Mutations in a minibinder against a cyanophage baseplate protein

The target, a cyanophage baseplate Pam3 plug gp18 domain-containing protein from Enterobacterales: MLELSLEKLKAQSFSVSLDNQRCDIRLTQYSSFLYMDLTVDGRPVMQGVPCLNNNRMVRYAWLGFRGELFFSDLEGNSDPRWEGLGERYRLWYLSEEENVR

The starting binder, 81 residues: LEEELRELEREVRESGDEKLRELLRIFKIFAGNYYKFKEEAERGGLSEREREHLEVRARNYRELAELVAEIARRRVRRRNQ

A model of the two together, with the target as the first chain:
């Protein structure tokens, strides 16, 4: 289980290697939701997916991502917003073996 | 949660495993939030709705702490094989 480091920005993108998967992640704040784009080894896996608190972002193995991503609110029970990224709202990675459920 | 904390602290101390140490840090954050919201839910002066909201928050953090503990136990089992 790994925490992905985030900045307090309305839009950000970064690259990270997760268990030999080169992941490009883009987070963009719109209106009421933070949205995620995920590209794995150059292939888009998710585009424009709303980030919800304590909700698995990638539920299906056929999407081409091994493991799972989810946000948690460390101070309440709300969906992530850009103002709290990296502090109140943390992004977590579970490996395929850690992804139980 | 107290039993899981003691077990994880022991495994970190005995192994020196940096991944287990990170899991211990995360576990403490989630367990701390569980106790925080549980204590707040037990204070007087709350409506039933306010109390139930805090109990849901506490339960969510307890479940996250338990997930971390299970991940740590799986890691320990793999290292012992």
């Amino acid at each position: 289980m790994l925490e992905l480091s985030l900045e307090k920005l309305k839009a950000q993108s970064f690259s990270v290697s997760l268990d030999n998967q080169r992941c490009d992640i883009r987070l963009t704040q719109y209106s009421s939701f933070l949205y995620m784009d995920l590209t794995v080894d150059g292939r888009p896996v998710m585009q424009g997916v709303p980030c919800l608190n304590n909700n698995r972002m990638v539920r299906y193995a056929w999407l081409g991502f091994r493991g799972e991503l989810f946000f948690s609110d460390l101070e309440g029970n709300s969906d992530p917003r850009w103002e709290g990224l990296g502090e109140r709202y943390r992004l977590w990675y579970l490996s395929e073996e850690e992804n139980v459920r | 949660l107290e039993e899981e904390l003691r077990e994880l602290e022991r495994e970190v101390r005995e192994s020196g495993d940096e991944k287990l140490r990170e899991l211990l840090r995360i576990f403490k954050i989630f367990a701390g939030n569980y106790y925080k919201f549980k204590e707040e839910a037990e204070r007087g002066g709350l409506s039933e709705r306010e109390r139930e909201h805090l109990e849901v928050r506490a339960r969510n953090y307890r479940e996250l702490a338990e997930l971390v503990a299970e991940i740590a136990r799986r890691r320990v089992r793999r290292r012992n094989q």

The site comprises target strand residues F70, S72, D73, W92 and L94, helical E97 and E98, and loop residues including M1, L52 to R56, L74, G76, N77, D79 and V100. The binder meets it with helix 2 (including positions 19 to 37) and helix 3 (including 57 to 78). All structures and binding outcomes here are computed, not measured.

When the binder mutations L to K at position 64 and L to M at 67 are introduced, predicted binding is weakened relative to the start. L64 originally lies against target F70, while L67 only grazes target L94. The variant has no reliable pose, but a charge replacing a hydrophobic contact is a plausible cause.

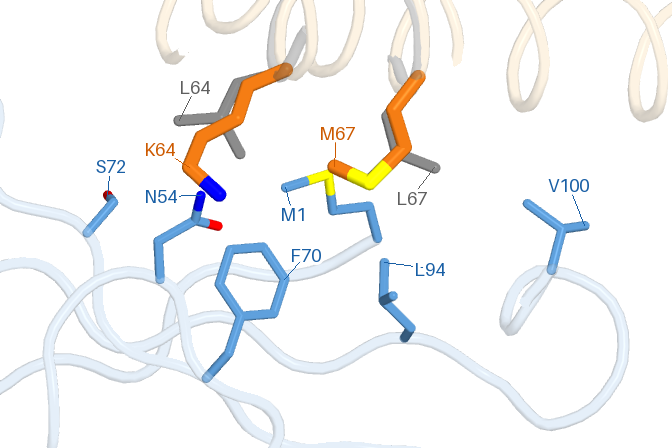
L to K at 64 and L to M at 67, overlaid on the earlier pose near target F70 and L94, with old side chains gray, new ones orange and target residues blue. These views use one predicted model apiece and draw its polar contacts as dashes; a bond that most other predictions lack is treated as absent in the text.

I to L at position 26 with Y to S at 61 sends predicted binding sharply up. Y61 rested on target D73 and L74 and hydrogen-bonded to the backbone from D73 to E75; S61 instead bonds to target N54. Position 26 keeps target W92 but releases M1. The pose shifts, moving binder F30 from target M1, L74 and W92 onto N54, F70 and S72. Removing the bulky tyrosine may permit this reseating, though neither mutation is tested alone. Both carry forward in the best design so far.

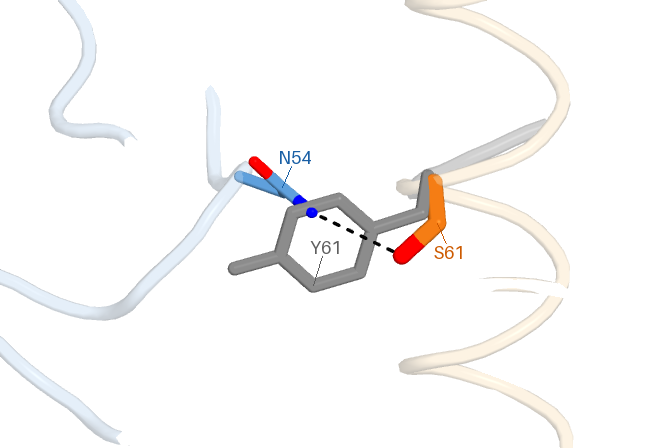
Y to S at 61 beside target N54, with the old binder overlaid on the new pose.

The variant with N to M at position 33 and L to Y at 67 is predicted to engage the target far less strongly than the best design so far, and its placement is uncertain. Binder N33 hydrogen-bonds to target N54, N77 and the G76 backbone, a role methionine cannot fill. Tyrosine may also crowd the space where L67 meets target L94 and V100.

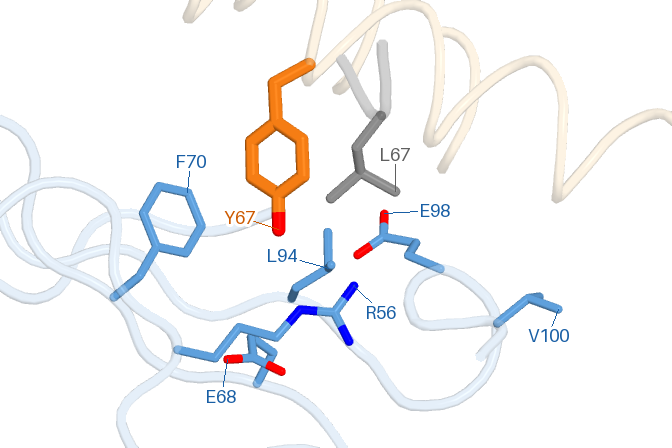
L to Y at 67, with target residues including F70, L94 and V100.

With K to R at position 36 and R to I at 57, modelled binding is far inferior to the best design so far, and no dependable pose emerges. Arginine preserves the charge of K36, which lies against target N77. Isoleucine cannot make the salt bridge from binder R57 to target D79, making it the likelier culprit.

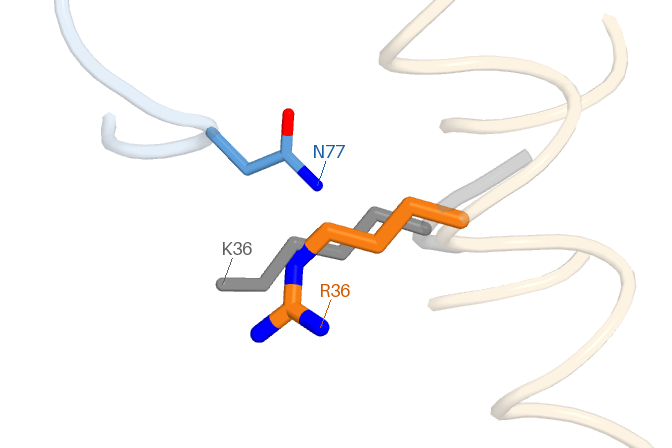
K to R at 36 near target N77, overlaid on the earlier pose.

Putting R to D at position 57 and N to D at 60 into the binder makes expected affinity fall steeply. The complex is not reliably modelled, but aspartate at 57 would turn attraction to target D79 into repulsion. A second negative charge replaces N60, which only brushes target N54 and N55.

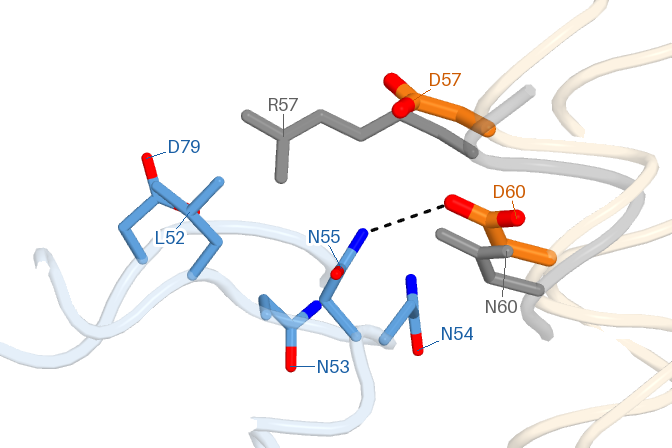
R to D at 57 and N to D at 60, with target L52 to N55 and D79.

When E to Q at position 22 and L to I at 67 are introduced, predicted binding is improved. Position 22 gives up a marginal contact with target W92. I67 retains target L94 and exchanges V100 for R56, which also gains a salt bridge from binder E63 and contact with binder L64. Recruiting R56 may explain the gain, although the mutations cannot be separated. This variant becomes the best design so far.

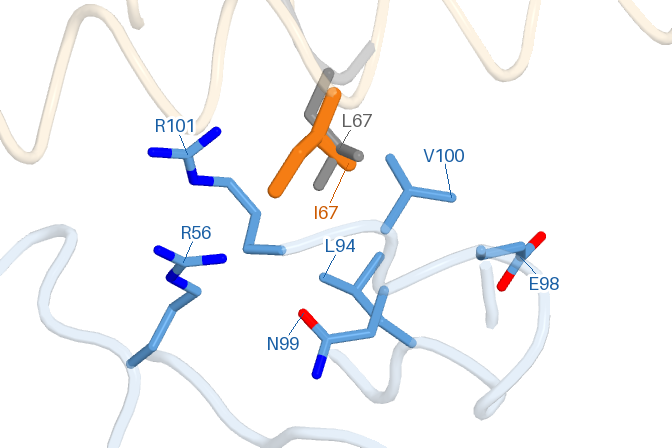
L to I at 67, with target residues including R56, L94 and V100.

I to V at position 29 with R to Y at 57 sends predicted binding sharply down. Valine still touches target L74, but tyrosine trades the D79 salt bridge for a glancing contact with target L52. A few contacts appear elsewhere, while binder N33 and R74 lose their bonds to the target backbone and binder V68 leaves target M1. The missing salt bridge may loosen the wider interface.

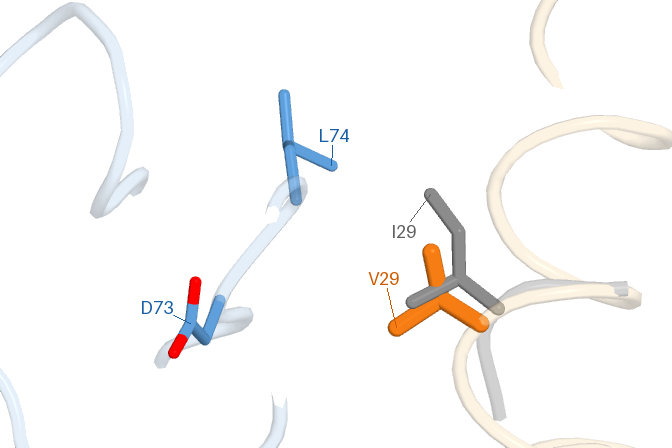
I to V at 29, with target D73 and L74.

The variant with K to M at position 36 and F to W at 37 is predicted to engage the target about as strongly as the best design so far, and is not retained. M36 sits closer against target N77 than the lysine does, and W37 adds a hydrogen bond to it while preserving the phenylalanine's packing. These extra contacts bring no evident benefit.

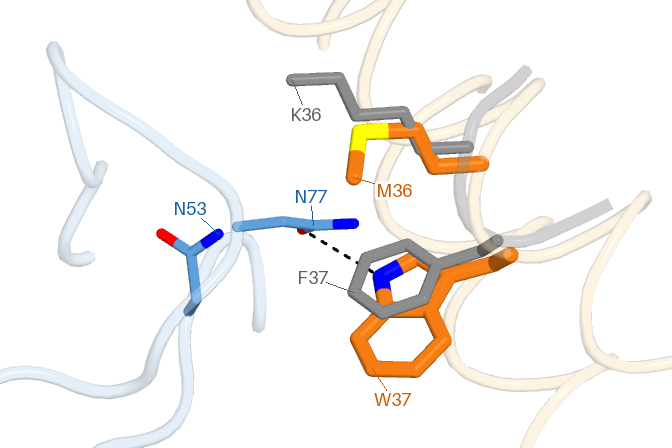
K to M at 36 and F to W at 37, with target N53 and N77.

With F to I at position 30 and R to A at 57, modelled binding is inferior to the best design so far. I30 retains target N54 and F70 but no longer reaches S72, and A57 has no lasting contact in place of the D79 salt bridge. Binder L64 also leaves target R56. Either shortened side chain could be responsible.

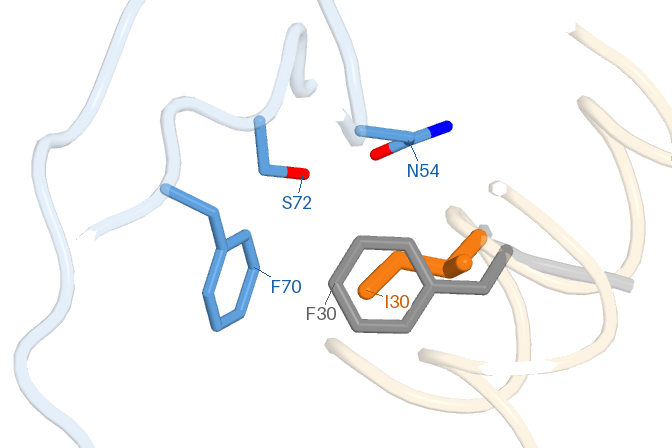
F to I at 30, with target N54, F70 and S72.

Putting F to T at position 30 and S to H at 61 into the binder makes expected affinity fall. Histidine keeps the serine's bond to target N54 and adds one to N53, but threonine abandons target F70 and S72 and scarcely reaches N54. Binder N33 loses its bond to N54, and binder V68 its contact with target M1. The added polar contact apparently cannot offset these losses.

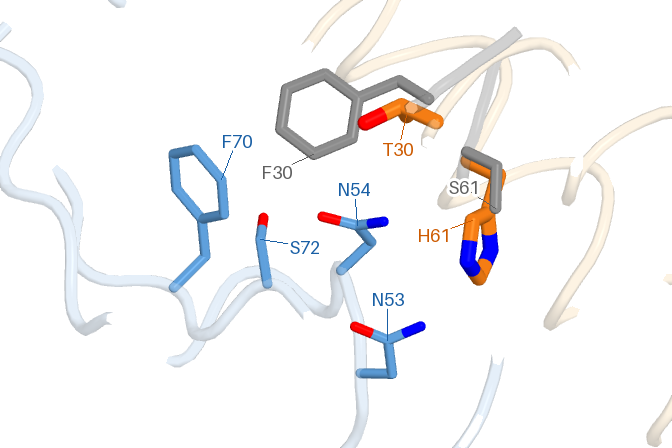
F to T at 30 and S to H at 61, with target N53, N54, F70 and S72.

When L to F at position 26 and N to R at 60 are introduced, predicted binding is greatly weakened, leaving no trustworthy pose. In the best design so far, L26 lies against target M1 and W92, and N60 skims target N54 and N55. Both replacements are larger and may not fit, but the contacts do not identify a cause.

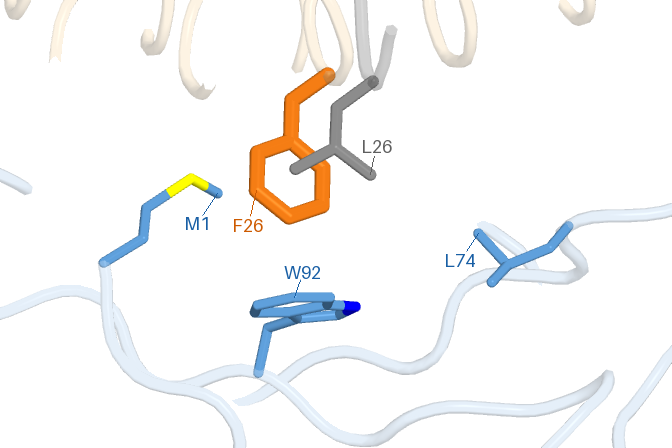
L to F at 26, with target M1, L74 and W92.

K to R at position 19 with F to V at 37 leaves predicted binding flat, and neither is kept. R19 bonds to the backbone of target M1, where lysine has no stable contact. V37 loses most of the packing on target N77, and binder N33 loses its bond to target N54. Gains and losses may cancel, or position 37 may simply contribute little.

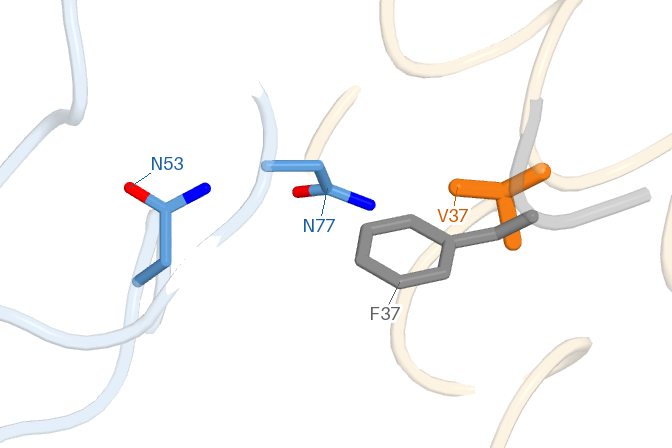
F to V at 37, with target N53 and N77.

The variant with N to K at position 33 and L to M at 64 is predicted to engage the target far less strongly than the best design so far, with no settled pose. Methionine preserves the hydrophobic character of L64, which contacts target N54, R56 and F70. The long, charged lysine seems the greater disruption, being unlikely to reproduce the short amide's bonds to target N54 and G76.

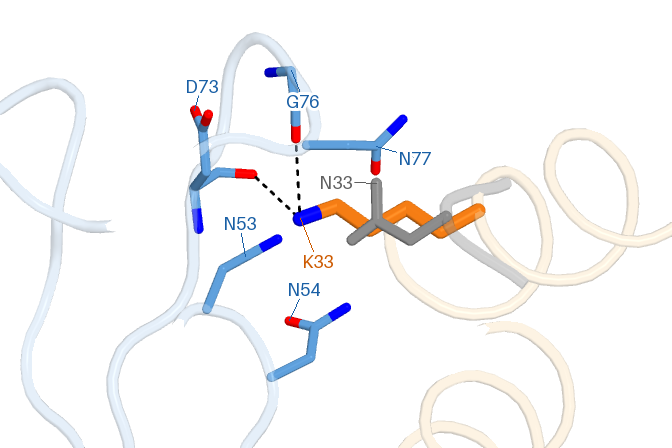
N to K at 33, with target residues including N54, G76 and N77.

With L to P at position 64 and V to I at 68, modelled binding is far inferior to the best design so far. No pose is reliable, but proline probably distorts helix 3 and sacrifices the leucine's packing on target N54, R56 and F70. That could mask any effect of enlarging V68 against target M1.

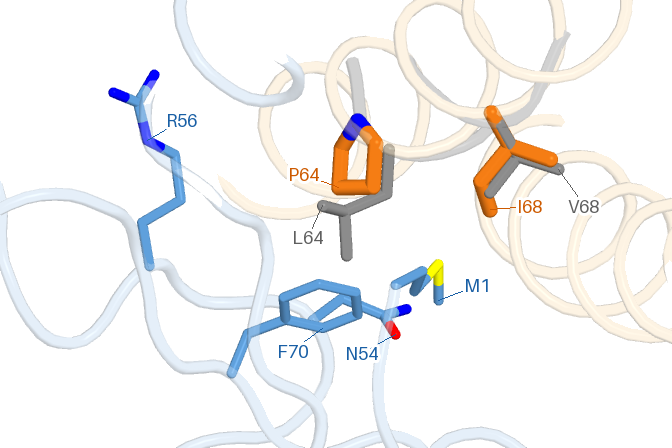
L to P at 64 and V to I at 68, with target M1, N54, R56 and F70.

Putting R to L at position 57 and V to K at 68 into the binder makes expected affinity fall steeply, and the binder cannot be placed with confidence. Leucine forfeits the salt bridge to target D79, while lysine brings charge to a hydrophobic contact with target M1. Both could contribute.

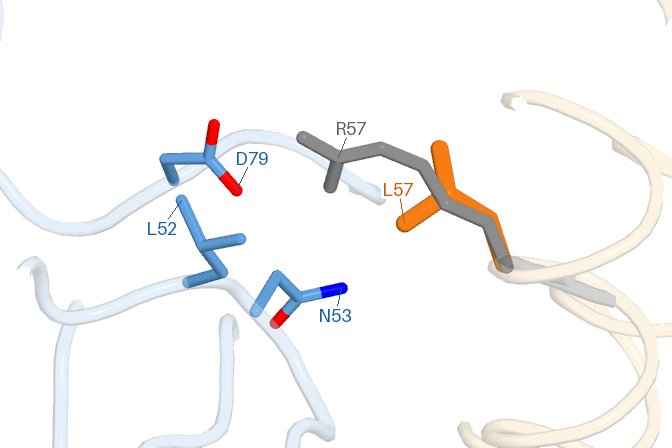
R to L at 57 near target L52, N53 and D79, overlaid on the earlier pose.

When K to E at position 36 and L to M at 64 are introduced, predicted binding is improved, and both are kept. E36 hydrogen-bonds to target N77, which lysine only grazes. M64 retains target N54 and F70 but releases R56. The new bond may supply the gain, though this is not isolated. Methionine is evidently tolerated here, which points to K33 as the problem in the earlier trial containing M64.

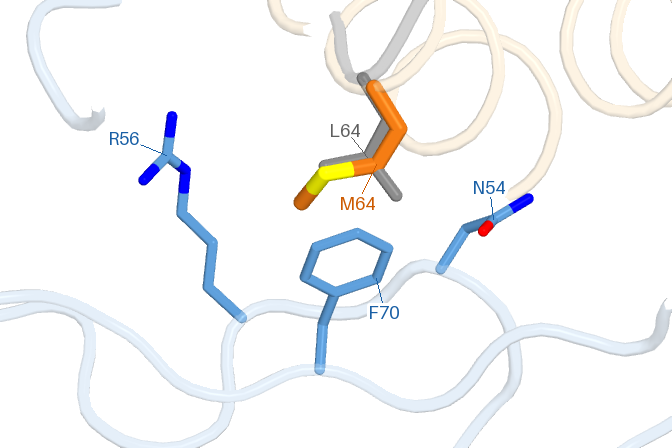
L to M at 64, with target N54, R56 and F70.

This variant is the best overall, with a confidently modelled interface and far better predicted binding than the start. It carries Q22, L26, E36, S61, M64 and I67.

Final sequence: LEEELRELEREVRESGDEKLRQLLRLFKIFAGNYYEFKEEAERGGLSEREREHLEVRARNSREMAEIVAEIARRRVRRRNQ

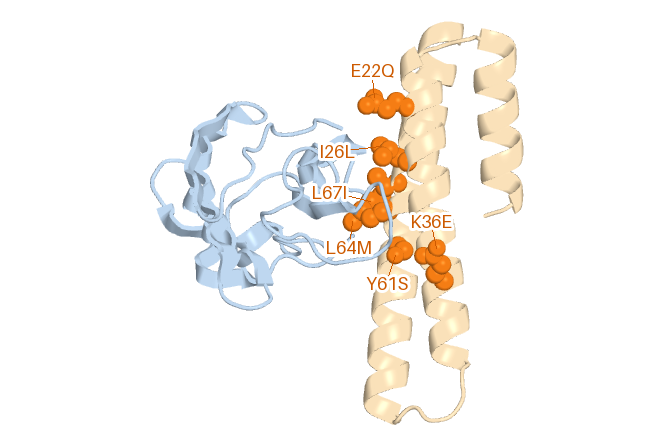
The final complex, with the target pale blue, the binder pale orange and side chains that differ from the start as orange spheres.

The predictions favor a binder that combines hydrophobic packing on the target's strands with polar contacts to its loops, though paired mutations make individual assignments tentative. Packing comes from aromatic F30 against target N54, F70 and S72, leucine or methionine at 64 against target F70, and aliphatic residues at 26, 29, 67 and 68 against target W92, L74, L94 and M1, respectively.

Among polar binder residues, the predictions favor the short amide of N33 for target N54, G76 and N77, a small serine at 61 for target N54, and positive R57 for target D79; every variant lacking R57 fares worse. Glutamates at 36 and 63 suit target N77 and R56, while position 37 appears permissive. The changes to avoid, on these predictions, are replacing N33 or R57, shrinking F30, putting lysine at 64 or 68 or proline at 64, and possibly adding bulky aromatics at 26 or 67.